Mutating a nanobody against an L7Ae family protein

The starting design was a 112-residue nanobody modelled against a ribosomal L7Ae/L30e/S12e/Gadd45 family protein from Oceanirhabdus. All structures and binding effects here were computed and would need testing by experiment.

Target: MNKFYNLIGMAKKAGKVSVGYNKCEEAILVNRSSLIITSEELSQNSLKKFKNSCEKHNVKMILNASSEELRRLLGKDKMIKVVSIDNKGFARKLWELWQEDIKCGGDHIDKN

Starting nanobody: EVQLVESGGGLVQAGGSLRLSCVASGIDIEDFPYAWYRQPPGNERDWVATIYYEETDYADSVKGRFTVSRDNAKNTLYLQMNSLEPEDTATYYCWDAYYKIWGQGTLVTVSS

Numbering ran sequentially along each chain, without an antibody scheme. The binder's Tyr52 and Tyr53, in CDR2, met the target strand at Met61, while its Tyr98, in CDR3, lay against target Leu47 and Leu63. Its CDR1 reached target Lys51, Leu63 and Trp98, and its framework met the helix carrying target Ile102 and Lys103.

Round 1 made Lys100Arg in CDR3, where the lysine formed a salt bridge with target Asp110. With this mutation, the modelled complex appeared less stable than the starting one. No reliable pose emerged, leaving it unclear why keeping the charge was not enough.

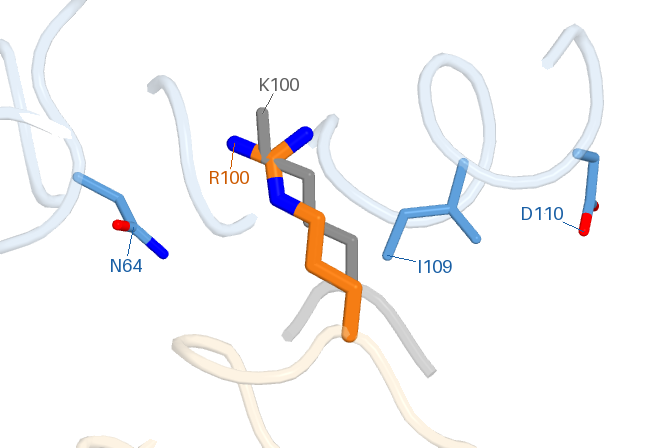
Lys100Arg near target Asn64, Ile109 and Asp110, with the old side chain gray, the new one orange and target residues blue. In every panel, a dashed line is a polar contact in that particular model; a bond that most other predictions lack is treated as absent in the text.

Round 2 made Tyr53Phe. The tyrosine rested on target Lys60 and Trp95 and hydrogen-bonded to the Met61 backbone. Compared with the current lead, still the starting design, the variant showed a large loss of predicted affinity. It could not be placed with confidence, but since phenylalanine lacks only the hydroxyl, that group probably mattered.

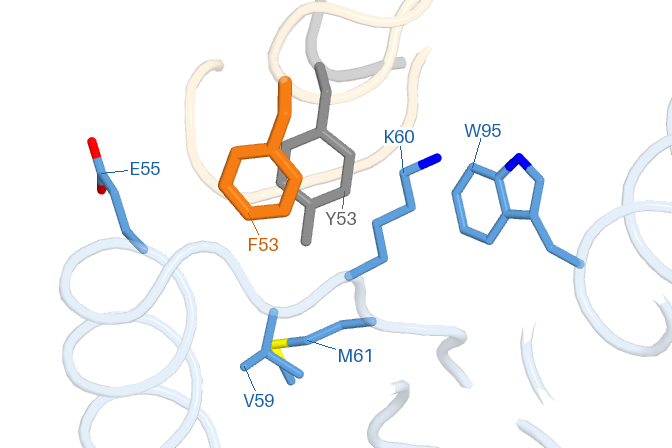
Tyr53Phe with target Lys60, Met61 and Trp95.

Round 3 made Ala97Glu, at a CDR3 alanine that only grazed target Asn64. As far as predicted binding went, this was strongly detrimental. The pose was uncertain; perhaps a long, charged side chain could not be accommodated in this setting.

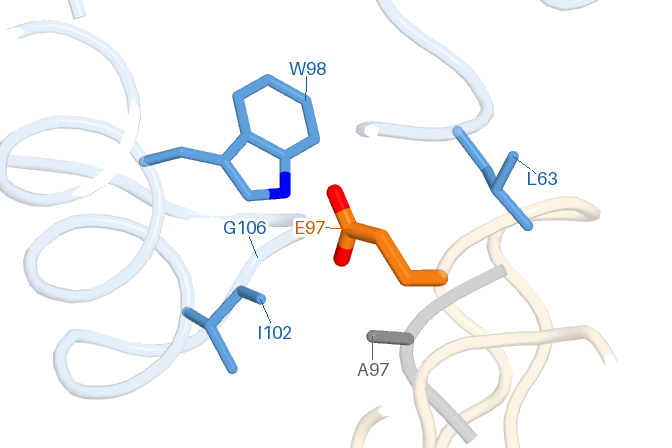
Ala97Glu with target Leu63, Trp98 and Ile102.

Round 4 made Tyr99Asn, replacing a CDR3 ring in marginal contact with target Gln44. For modelled binding, the mutation was inconsequential, and it was not kept. The asparagine found no lasting partner, and binder Tyr98 came off target Leu47. The ring at 99 apparently contributed little.

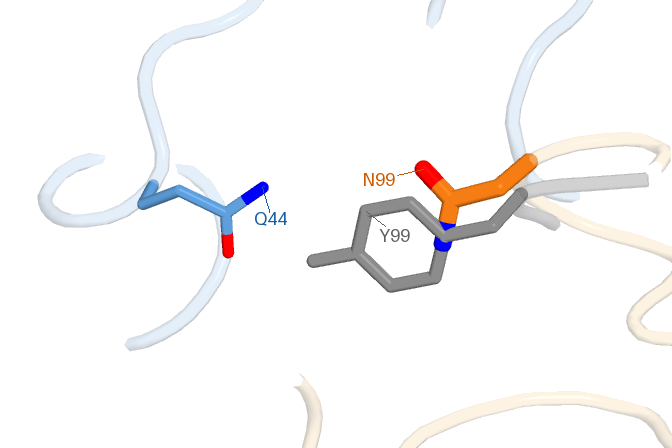
Tyr99Asn with target Gln44.

Round 5 combined Tyr34His/Ala97Glu/Lys100Arg. Tyr34, in CDR1, had no persistent target contact, while the alanine brushed target Asn64 and the lysine paired with Asp110. The predicted complex appeared far less stable than the current lead's and had no dependable pose. Two of these mutations had been unfavorable alone, so the histidine could not be judged.

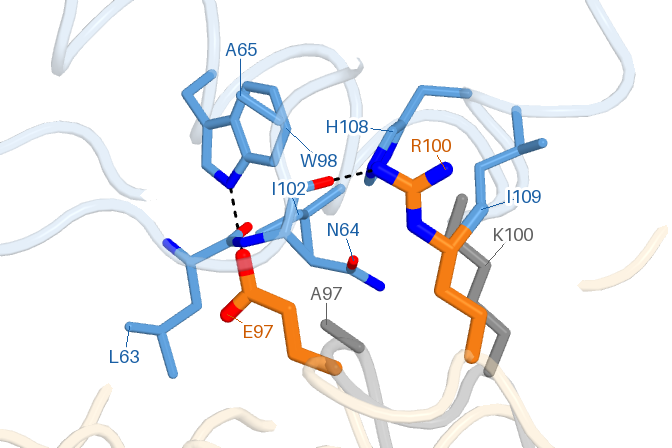
Lys100Arg and Ala97Glu with target Leu63, Asn64, Trp98, Ile102 and Ile109.

Round 6 made Tyr52Ser. This tyrosine hydrogen-bonded to the target's Met61 backbone and leaned on its Trp95 and Trp98. Relative to the current lead, computed affinity fell sharply. No trustworthy pose remained, and serine was probably too short to reach the strand or cover the tryptophans.

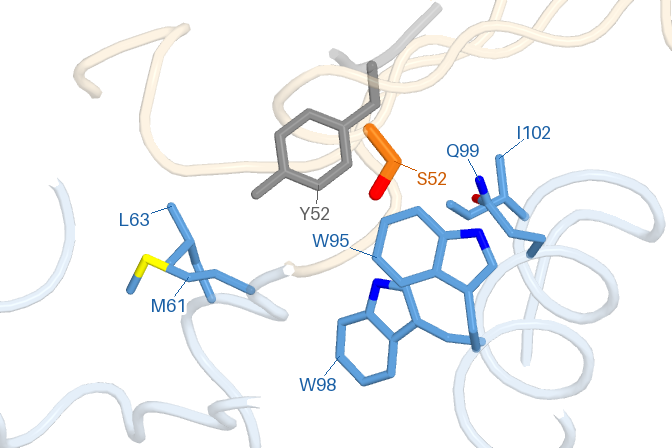
Tyr52Ser with target Met61, Trp95 and Trp98.

Round 7 combined Pro33Leu/Ala97Glu/Tyr99Arg. The CDR1 proline sat on target Trp98, while the alanine and tyrosine skimmed target Asn64 and Gln44, respectively. In terms of predicted binding, the set was beneficial, and this variant became the current lead.

The binder shifted. Its Leu33 met target Ile102, its Glu97 lay against target Ile102 and Trp98 and hydrogen-bonded to the latter, and its Arg99 just reached target Asn64. Binder Phe32 replaced Asp31 against target Lys51, leaving the aspartate near the like-charged target Glu55. No single mutation could be credited, but the new seating may have made room for a glutamate that had been harmful alone.

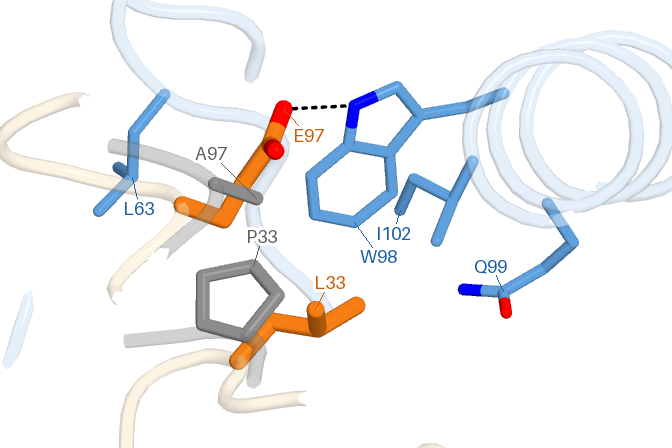
Pro33Leu and Ala97Glu with target Leu63, Trp98, Gln99 and Ile102.

Round 8 made Leu33Gly, at the leucine resting on target Ile102. For binding, this was predicted to be very harmful. The pose was unresolved. Proline and leucine had both offered nonpolar surface to the target helix, whereas glycine offered no side chain and may also have loosened the loop.

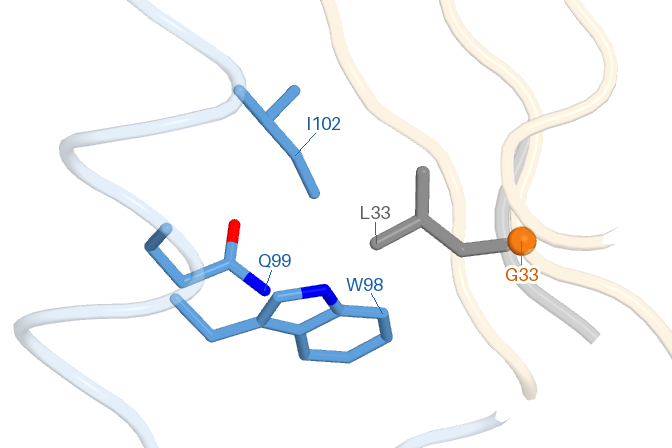
Leu33Gly, laid onto the earlier design's pose, with target Trp98, Gln99 and Ile102.

Round 9 made Tyr52Asp. The tyrosine now lay against target Lys60 and Trp95, still bonded to the Met61 backbone. Carrying aspartate, the modelled complex appeared much less stable than the current lead's, with no clear placement. As with serine, a small polar group seemed unable to replace the ring's reach and surface, even with a lysine nearby.

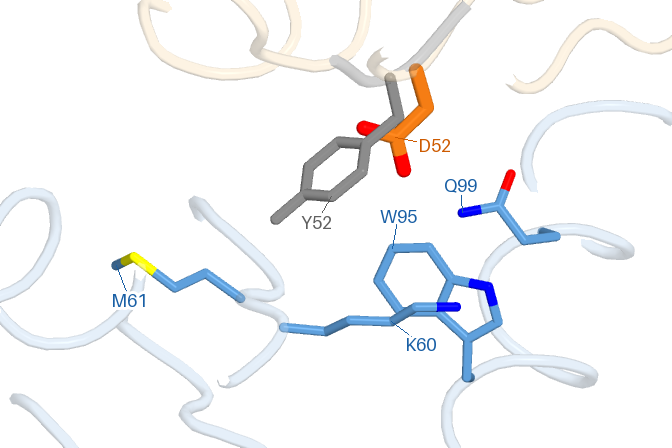
Tyr52Asp with target Lys60, Met61 and Trp95.

Round 10 made Phe32Ile in CDR1, where the ring contacted target Leu47, Lys51 and Leu63. Against the current lead, the variant showed a loss of predicted affinity. Isoleucine missed Leu47 and scarcely reached the others, suggesting that this patch needed a broad side chain as well as a hydrophobic one.

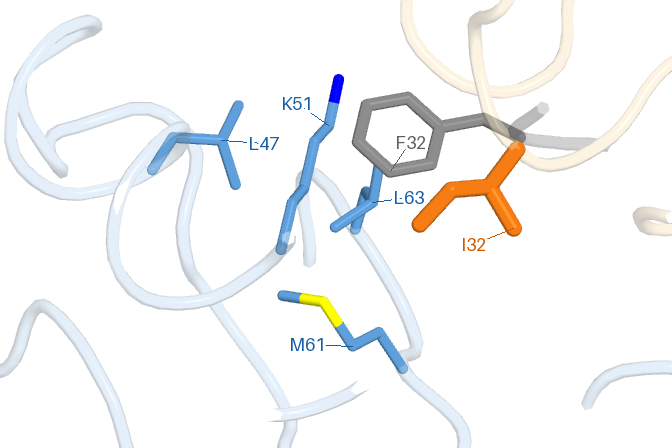
Phe32Ile with target Leu47, Lys51, Met61 and Leu63.

Round 11 combined Phe32Met/Glu55Gln/Lys100Gln. The phenylalanine covered that same patch, binder Glu55 in CDR2 formed a salt bridge with target Lys60, and the lysine at 100 now only grazed target Asn64. As far as computed binding went, the set was severely detrimental. No pose was convincing. Loss of the ring, the salt bridge or both could have been responsible.

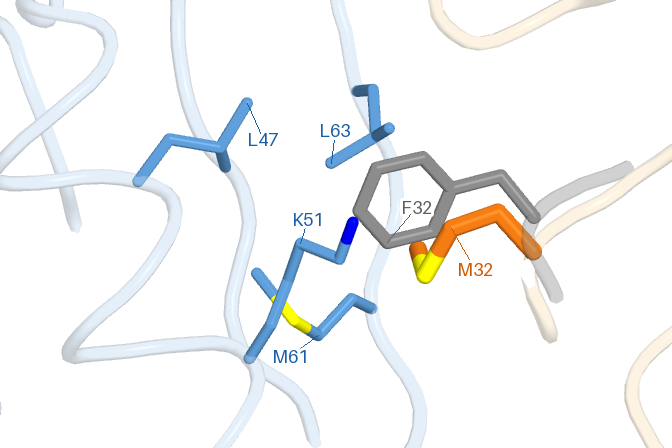
Phe32Met with target Leu47, Lys51, Met61 and Leu63.

Round 12 combined Asp31Asn/Tyr53Met/Tyr98Val. Binder Asp31 sat near target Glu55, which binder Tyr53 now touched and hydrogen-bonded. Binder Tyr98 lay on target Leu47, Leu63 and Asn64, bonding to Gln44 and, through its backbone, to Asn64. For predicted binding, the combination was very harmful, and the geometry was uncertain. Removing both rings plausibly outweighed any relief of charge repulsion.

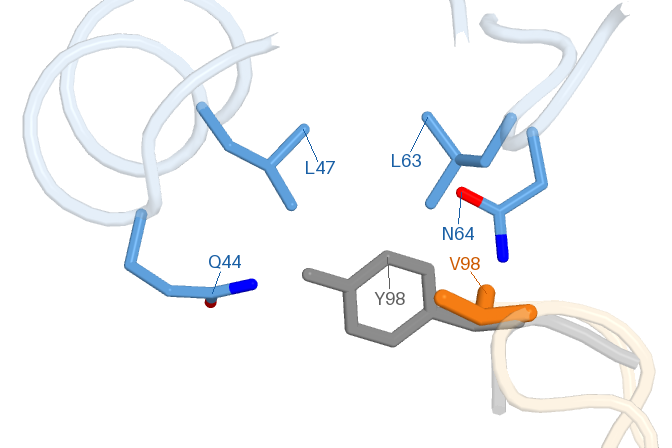
Tyr98Val with target Gln44, Leu47, Leu63 and Asn64.

Round 13 combined Asp57Gly/Trp95Gly/Glu97Thr. The CDR2 aspartate paired with target Lys103, the binder's own Trp95 in CDR3 had no consistent target contact, and the glutamate engaged target Trp98 and Ile102. With these mutations, the computed complex appeared far less stable than the current lead's and lacked a reliable pose. Lost polar contacts or a weakened binder fold might have explained this, but the effects could not be separated.

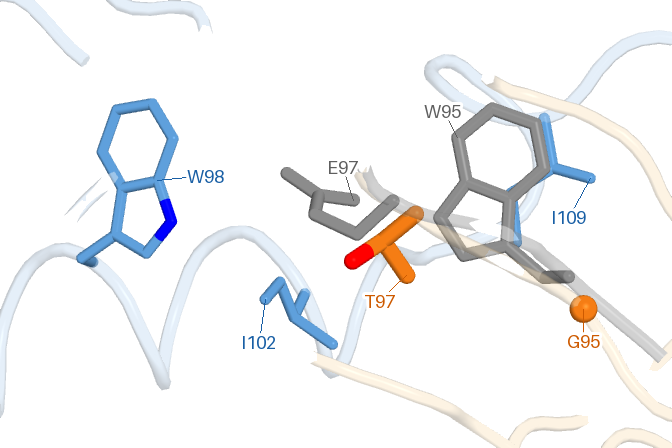
Glu97Thr and Trp95Gly with target Trp98, Ile102 and Ile109.

Round 14 made Lys100Arg again, this time at a lysine in only faint contact with target Asn64. Compared with the current lead, the variant showed a gain in predicted affinity, and the mutation was kept. Arginine lay along Asn64 and hydrogen-bonded to its backbone. Binder Glu97 gained a backbone hydrogen bond to that same residue but lost its packing against target Trp98 and Ile102, and binder Tyr98 lost its bond to target Gln44. The contrast with round 1 probably reflected the shifted pose, in which the lysine had no salt bridge to give up.

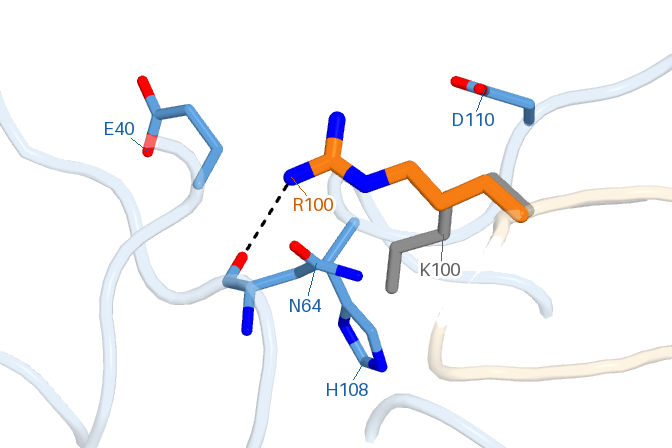
Lys100Arg with target Glu40, Asn64, His108 and Asp110.

Round 15 made Tyr34His alone, at the CDR1 position with no lasting target contact. Where predicted binding was concerned, it was highly beneficial, and it was carried forward. Histidine had no steady target partner either. Elsewhere, binder Phe32 gained contact with target Met61 and binder Glu97 with target Leu63, while binder Arg100 traded its bond to target Asn64 for a salt bridge with Glu40. Direct contacts did not explain the gain; the smaller ring may have let neighboring loops settle differently.

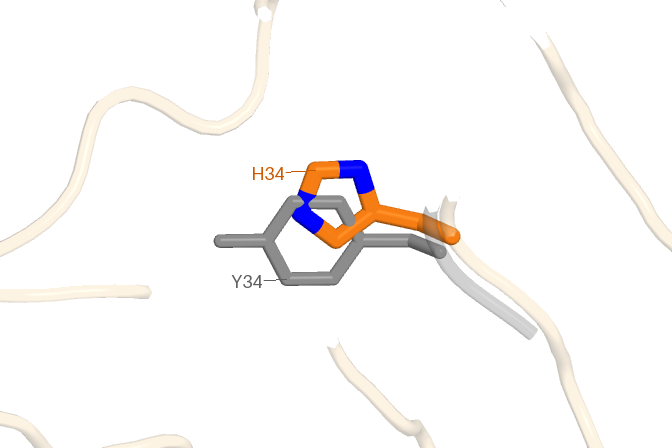
Tyr34His, with no target residue close enough to be drawn.

Round 16 made Tyr98Trp. In the current lead, the tyrosine again hydrogen-bonded to target Gln44, covered Leu47 and Leu63, and bonded through its backbone to Asn64. For modelled binding, the exchange was inconsequential, so tyrosine stayed. Tryptophan preserved the leucine contacts and the backbone bond and rested against Gln44 without bonding to it, suggesting that aromatic surface mattered more here than the hydroxyl.

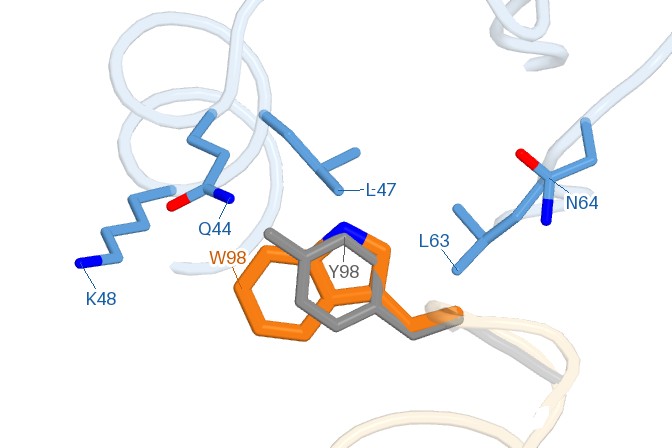
Tyr98Trp with target Gln44, Leu47, Leu63 and Asn64.

The best design overall came from round 15 and carried Pro33Leu/Tyr34His/Ala97Glu/Tyr99Arg/Lys100Arg. It was predicted to bind far better than the start, with a confidently modelled interface.

Final nanobody: EVQLVESGGGLVQAGGSLRLSCVASGIDIEDFLHAWYRQPPGNERDWVATIYYEETDYADSVKGRFTVSRDNAKNTLYLQMNSLEPEDTATYYCWDEYRRIWGQGTLVTVSS

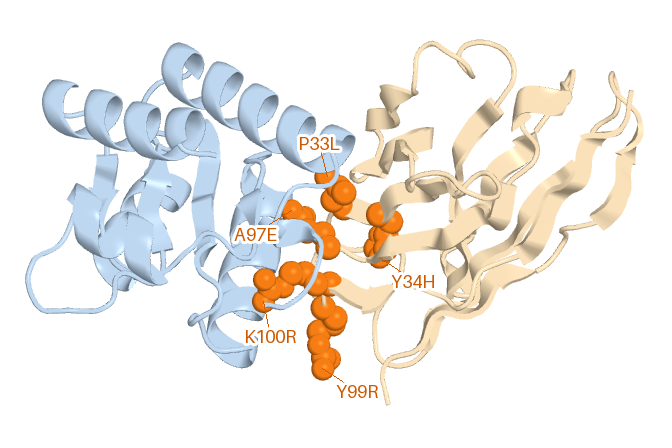
The whole final complex, with the target pale blue, the binder pale orange and side chains differing from the start as orange spheres.

Taken together, the predictions favored aromatic side chains around the target's Met61 and Leu63 strand and the adjoining helices: on the binder, phenylalanine at 32, tyrosines at 52 and 53, and tyrosine or tryptophan at 98. They also favored a nonpolar side chain at 33, with leucine meeting target Ile102, and histidine at 34, away from direct contact. Around this core, the preferred design paired binder Glu55, Asp57 and Arg100 with target Lys60, Lys103 and Glu40, respectively, although the two acids were never tested alone. Binder position 99 seemed tolerant.

The predictions disfavored small polar residues at 52, phenylalanine at 53 in the starting pose, glycine at 33 and isoleucine at 32. Glutamate at 97 and arginine at 100 were disfavored as single mutations of the starting design, and belonged in the preferred binder only alongside the mutations that accompanied its shift on the target.